The target is the RQC P-site tRNA stabilizing factor from Bacillota.

Target sequence: MRVDKFLKVSRLIKRRTLAKEICDSGRVEVNGRVAKAGTEVNVGDTLVIRFGQRILTVRIDQIVEQIRKENVLELYTVLQDEKRRSSREDSDEEDEDDLDD

Starting binder sequence: QNFYSLKDAADFLEDNYKKYDKEYILKEIIMTVKLFVDAQIEEPEEYDKEIKNIKNLDNLKIFLKKIAKITGEDPKIYENAVNLAIQ

Computed backbone of the complex, before any changes:
Amino acid sequence: MRVDKFLKVSRLIKRRTLAKEICDSGRVEVNGRVAKAGTEVNVGDTLVIRFGQRILTVRIDQIVEQIRKENVLELYTVLQDEKRRSSREDSDEEDEDDLDD
Amino acid sequence: QNFYSLKDAADFLEDNYKKYDKEYILKEIIMTVKLFVDAQIEEPEEYDKEIKNIKNLDNLKIFLKKIAKITGEDPKIYENAVNLAIQ
Repeated sequence: MRVDKFLKVSRLIKRRTLAKEICDSGRVEVNGRVAKAGTEVNVGDTLVIRFGQRILTVRIDQIVEQIRKENVLELYTVLQDEKRRSSREDSDEEDEDDLDD
Repeated sequence: QNFYSLKDAADFLEDNYKKYDKEYILKEIIMTVKLFVDAQIEEPEEYDKEIKNIKNLDNLKIFLKKIAKITGEDPKIYENAVNLAIQ
């Protein structure tokens, strides 16, 4: 399956045209290699999606042509979700307000 | 599942406006704005032309205020970050 289609089917990105733009701007890697919108993906592949300072890493668990919205989390496992808060030390100590996690 | 937040764009701008040039910062924020509009706005394609015309941080500020009114979010989070970066 094309990676831009997978992004749409998984609802990681709603519009396929935007999924294509994200890929073709070099913000998506498949197995550590920068992908194009037409790059093929398979079960077990790792996707890295970068937008701004947020980097989402997923492993593809299933490839299907269509899926119900409530079942999209069956298609991938989130391996890492890096939410850049600040550069590093001082203000990024959210120990007070972060409920446990 | 919403991975796209205008607060993330504001935080990025606030943390990085000294570190990177304004063109790079604007490009990264515009992508976040595109993703947010796609996810949160009923007819996101109606905003494609306006987003394409965002050429500087002042244009971005005006657009973010408009989107905040549509989604019901507080624009002050975005305004403060943009004003800091414009100086």

All structures and outcomes described here are computational predictions of the binding interface, not measurements.

The first mutant changes E to H at position 28 and E to Q at position 45. With both installed, it is predicted to be an inferior binder to the starting design. In the binder's second helix, E28 forms a salt bridge with target R27, whereas H28 packs against that arginine and hydrogen-bonds to it. Position 45 only grazes target R15 either way. Losing the charge pair is a plausible cause, though the substitutions are not tested separately.

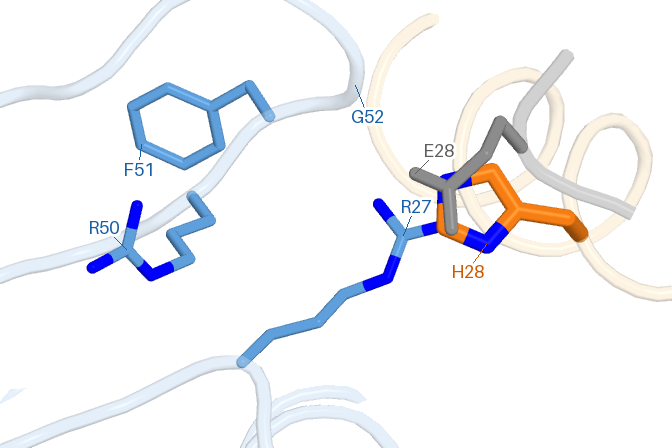
E to H at binder position 28 beside target R27, R50, F51 and G52, with the old side chain gray, the new one orange and target residues blue. The close-ups each come from a single predicted structure, whose polar contacts are dashed; the text counts only contacts that most of the models share.

A mutant with F to D at position 12 and I to E at position 41 is predicted to associate far less readily than the starting design. F12, in the first helix, rests against target Q53 and R84, while loop residue I41 just brushes target K14. The mutant has no reliable bound pose, so the cost of replacing these hydrophobic side chains with acids cannot be traced to particular contacts.

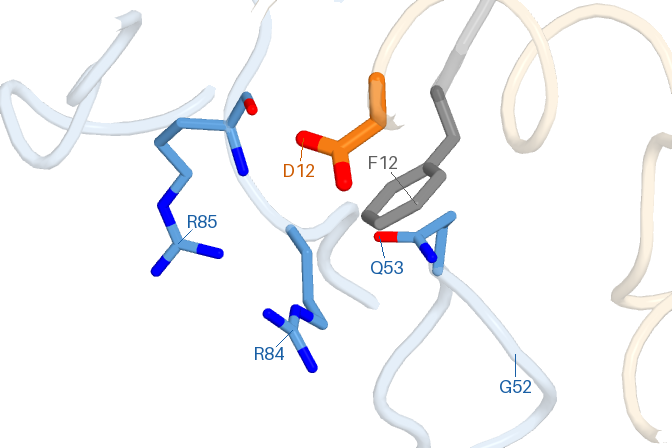
F to D at binder position 12, with target G52, Q53, R84 and R85.

Once V to A at position 33 is introduced, the modelled binding becomes weaker. Neither residue keeps contact with the target, but binder K34 next door stops packing against target E21. The effect may be indirect, through how the second helix is supported.

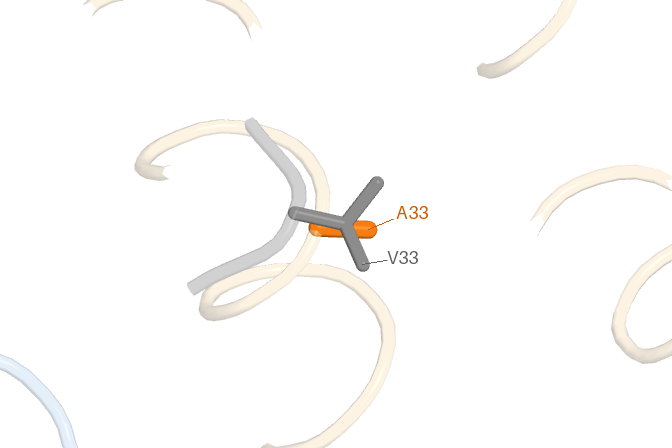
V to A at binder position 33, with no target residue near enough to show.

For F to H at position 12 with E to D at position 28, predicted affinity is far lower than that of the starting design. The smaller, more polar H12 loses the packing on target Q53 and R84, and the shorter D28 hardly reaches target R27. The pose shifts, and binder Y4 loses its hydrogen bond to the backbone of target L12. Either substitution could be responsible.

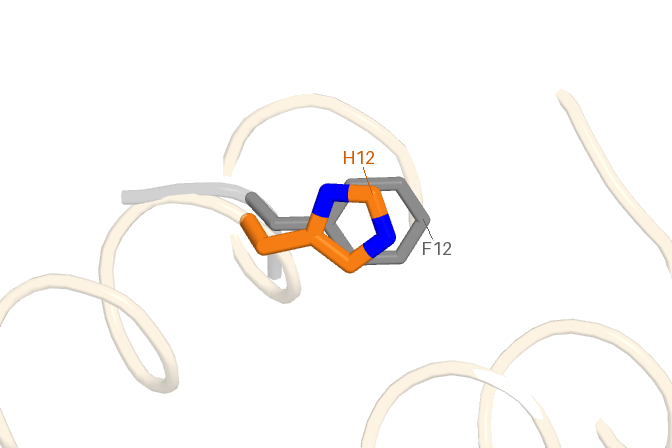
F to H at binder position 12, with the old binder overlaid on the new pose and no target residue within drawing range.

With E to T at position 14 and E to D at position 42 installed, the mutant is predicted to be a superior binder. Position 14, in the first helix, has no steady target contact before or after, and loop position 42 gives up a faint touch on target K14. Elsewhere, binder F3 gains packing on target V78, and binder D15 on target Q53. The benefit may come from a subtle reseating, and both substitutions are carried forward in the best design so far.

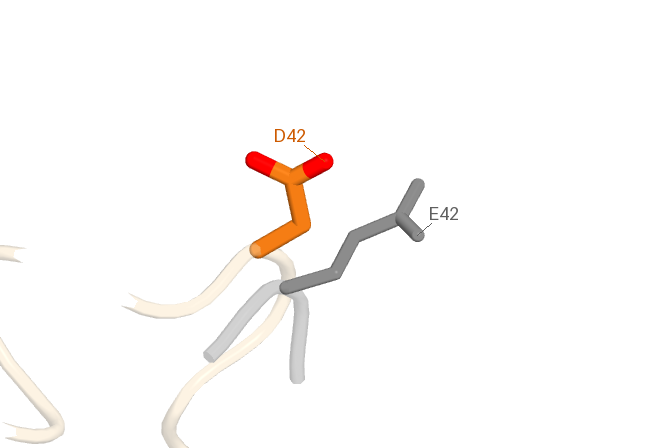
E to D at binder position 42, with no target residue close by.

The mutant with F to R at position 3 is expected to associate less readily than the best design so far. In the binder's N-terminal loop, F3 packs against target L12, L56 and V78 and makes a backbone hydrogen bond to target R54. R3 lies against target F51 and L56 and loses the rest. A flexible, charged side chain probably suits this hydrophobic patch poorly.

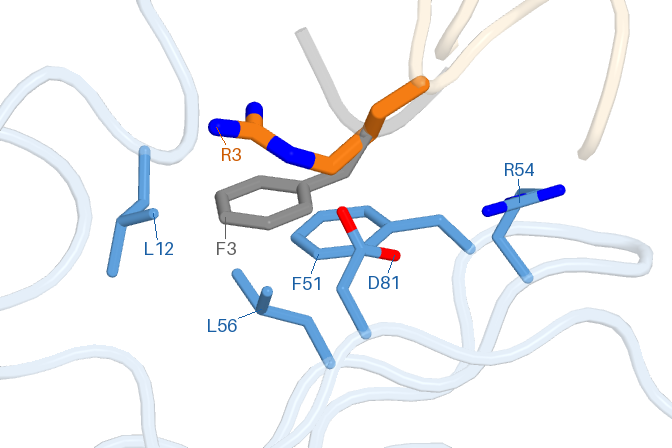
F to R at binder position 3, with the old binder overlaid on the new pose, beside target L12, F51, R54, L56 and D81.

Once T to Y at position 32 is introduced, predicted binding becomes weaker. T32, in the second helix, only skims target F51 and G52, while the tyrosine packs against them. However, binder F3 loses target V78, binder D15 stops packing on target Q53, and binder D11 loses a salt bridge with target K83. The bulky ring seems to gain local contact at the expense of the wider fit.

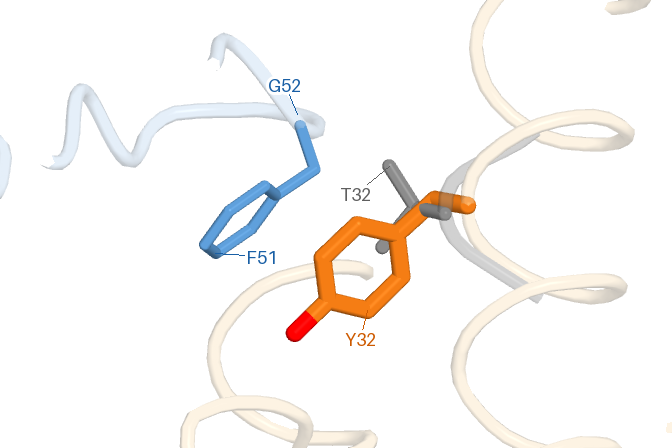
T to Y at binder position 32, with target F51 and G52.

For F to Y at position 12, predicted affinity is far lower than that of the best design so far. Here F12 lies against target G52 and Q53. Y12 keeps Q53 but leaves G52, packing on target R84 and R85 and hydrogen-bonding to R84. Binder F3 and Y4 lose their packing on target V78 and L12, respectively. The added hydroxyl may draw the ring out of place, which fits the poor showing of the earlier mutants with polar residues here.

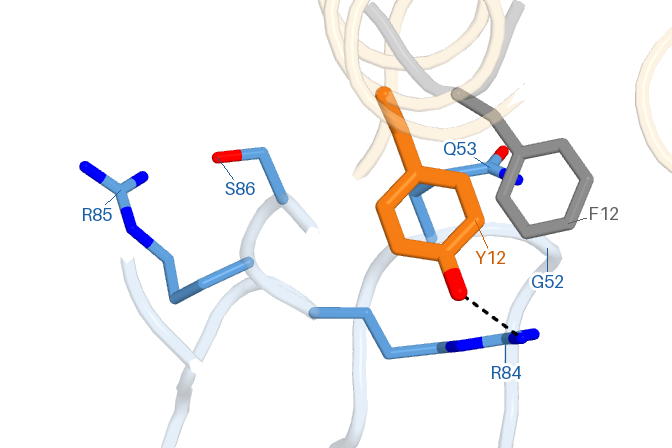
F to Y at binder position 12, with target G52, Q53, R84, R85 and S86.

With D to R at position 15 installed, the mutant is predicted to be an inferior binder. D15, in the first helix, hydrogen-bonds to target Q53 and packs against it and target R85. The arginine holds no steady contact, and binder D11 loses its salt bridge with target K83. A long, positive side chain is probably unwelcome beside this basic stretch of the target.

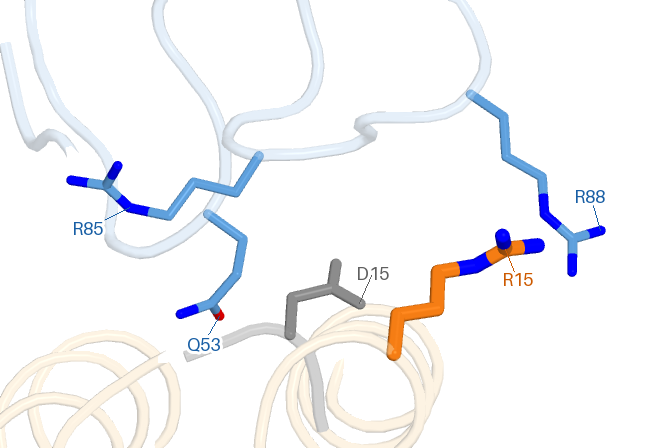
D to R at binder position 15, with target Q53, R85 and R88.

The mutant with I to F at position 41 is predicted to associate more readily than the best design so far. Where I41 scarcely meets target K14, F41 makes a backbone hydrogen bond to it, although binder L35 and D38 lose packing on target L18 and R15, respectively. The ring makes no steady target contact itself, so it may help by positioning the loop. F41 is carried forward.

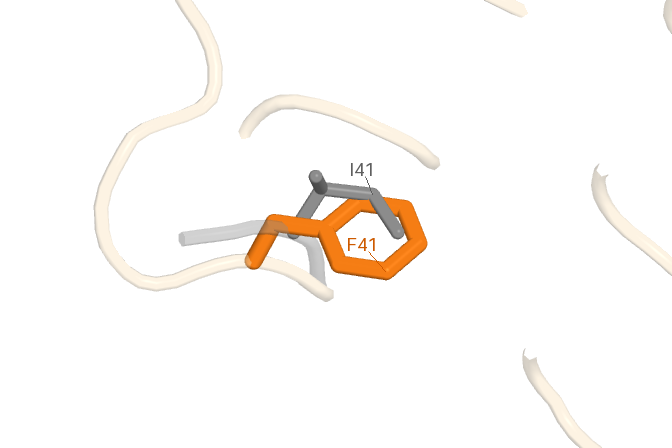
I to F at binder position 41, with no target residue near enough to show.

Once D to M at position 8 is introduced, the modelled binding becomes far weaker. D8, in the first helix, forms salt bridges with target R54 and K83. Neutral methionine can only pack, here against target Q53, and the salt bridge from binder D11 to target K83 also disappears. This basic site appears to need a negative partner.

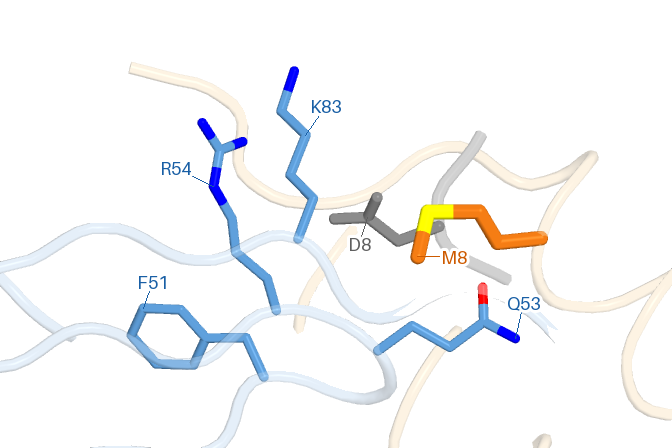
D to M at binder position 8, with target F51, Q53, R54 and K83.

For I to T at position 29, predicted affinity is higher than that of the best design so far. Neither side chain at this second-helix position makes steady contact with the target, so the contacts do not explain the gain. T29 is carried forward.

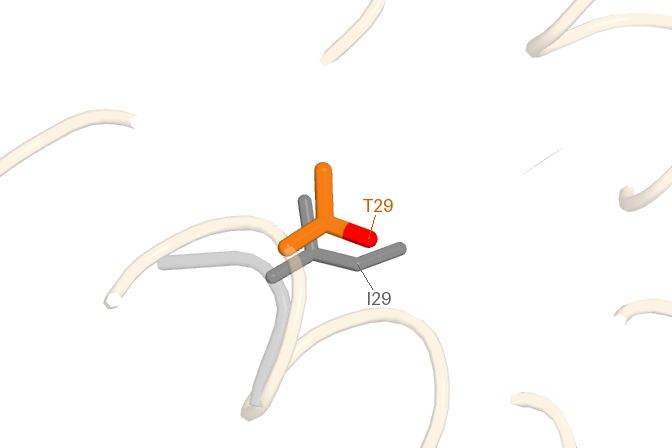
I to T at binder position 29, with no target residue within drawing range.

With D to E at position 38 and P to Q at position 44 installed, the mutant is predicted to be a markedly inferior binder. D38, in the second helix, hydrogen-bonds to the backbone of target K14 and R15 and forms a salt bridge with R15. The longer E38 keeps these interactions but loses the hydrogen bond from its own backbone to K14. In the third helix, P44 packs on the same target residues, which Q44 only grazes. The fit around this target loop seems exacting, though neither substitution can be singled out.

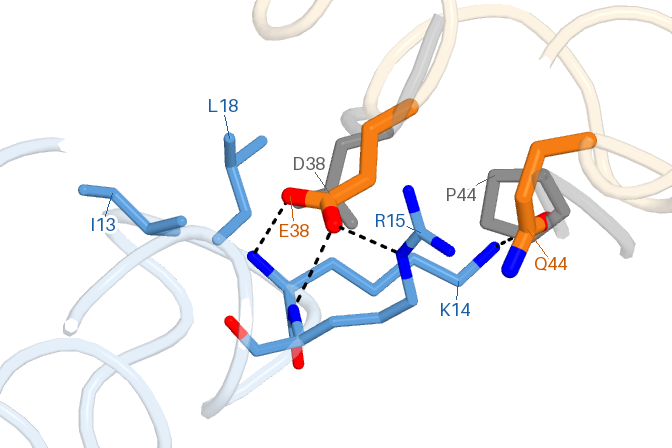
D to E at binder position 38 and P to Q at position 44, with target I13, K14, R15 and L18.

A mutant with D to N at position 8 and E to M at position 28 is expected to associate less readily than the best design so far. N8 packs on target F51 and R54, and M28 on target R27, but the salt bridges with R54 and R27 are gone. Packing apparently does not make up for the lost charges, in line with the earlier result for methionine at position 8.

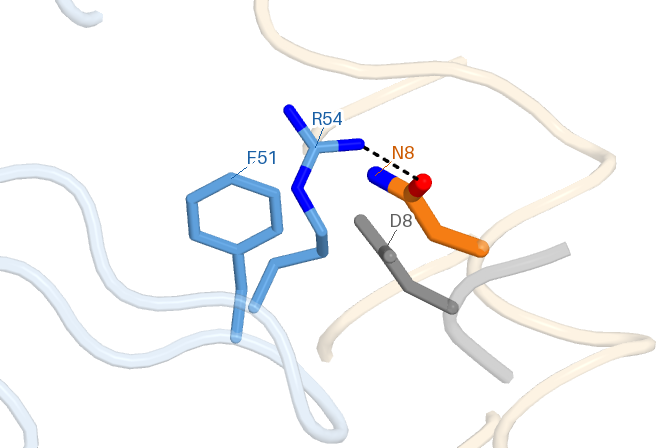
D to N at binder position 8, with target F51 and R54.

Once F to Y at position 3 and E to Q at position 28 are introduced, predicted binding becomes far weaker. Y3 keeps the phenylalanine's packing on target L12, L56, Y76 and V78 and adds a hydrogen bond to Y76. Q28 trades the salt bridge with target R27 for a hydrogen bond. Both the cost of burying a hydroxyl and the loss of charge could contribute, and their shares are unknown.

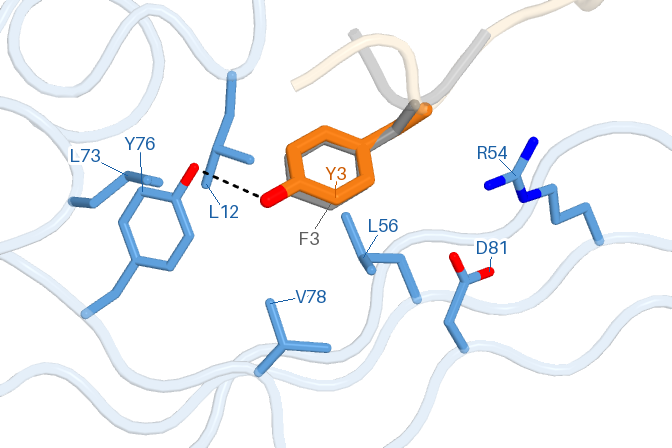
F to Y at binder position 3, with target L12, R54, L56, Y76 and V78.

For K to L at position 19 with D to Y at position 42, predicted affinity is similar to that of the best design so far. In the first helix, K19 has no steady target contact, whereas L19 packs on target S86. Position 42 only brushes target K14 with either residue. These peripheral contacts seem to matter little, and neither substitution is kept.

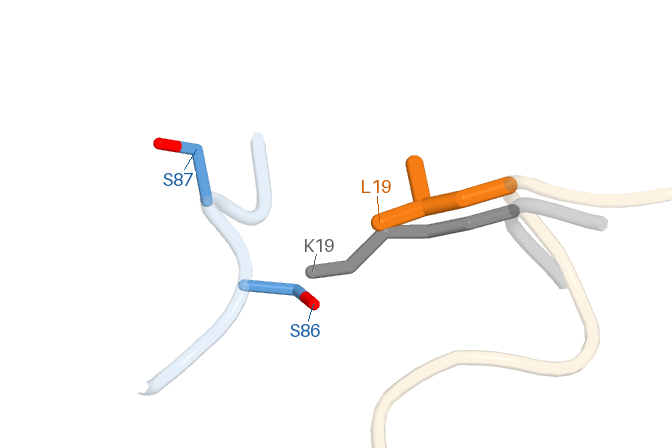
K to L at binder position 19, with target S86 and S87.

The best design overall carries E to T at position 14, I to T at position 29, I to F at position 41 and E to D at position 42. It is predicted to bind far better than the starting design, with a confidently modelled interface.

Final binder sequence: QNFYSLKDAADFLTDNYKKYDKEYILKETIMTVKLFVDAQFDEPEEYDKEIKNIKNLDNLKIFLKKIAKITGEDPKIYENAVNLAIQ

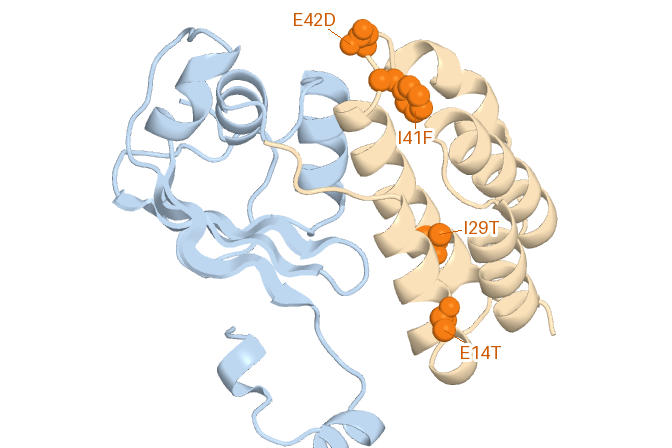
The whole final complex, with the target pale blue, the binder pale orange and the side chains that differ from the start shown as orange spheres.

The predictions favor a binder that sets acidic side chains against this target's arginines: D8 against target R54, D38 against target R15 and, on evidence from double mutants only, E28 against target R27. Binder D15 suits target Q53. They also favor phenylalanine at binder position 3 on target L12, L56, Y76 and V78, and at position 12 against target G52. Along the target's K14 and R15 loop, the preferred binder combination is D38, F41 and P44.

Binder Y4, M31, K34, L35 and D48 complete the modelled interface, but are never varied. Y4 and L35 pack on target F51, M31 and L35 on target I22, and K34 and D48 form salt bridges with target E21 and R15, respectively.

The predictions argue against removing the acidic charges that face the target's arginines, putting polar groups on or in place of F3 and F12, adding a bulky ring at binder position 32, or trimming binder V33. The favored substitutions lie at the edge of the interface or outside it and leave its central side chains in place.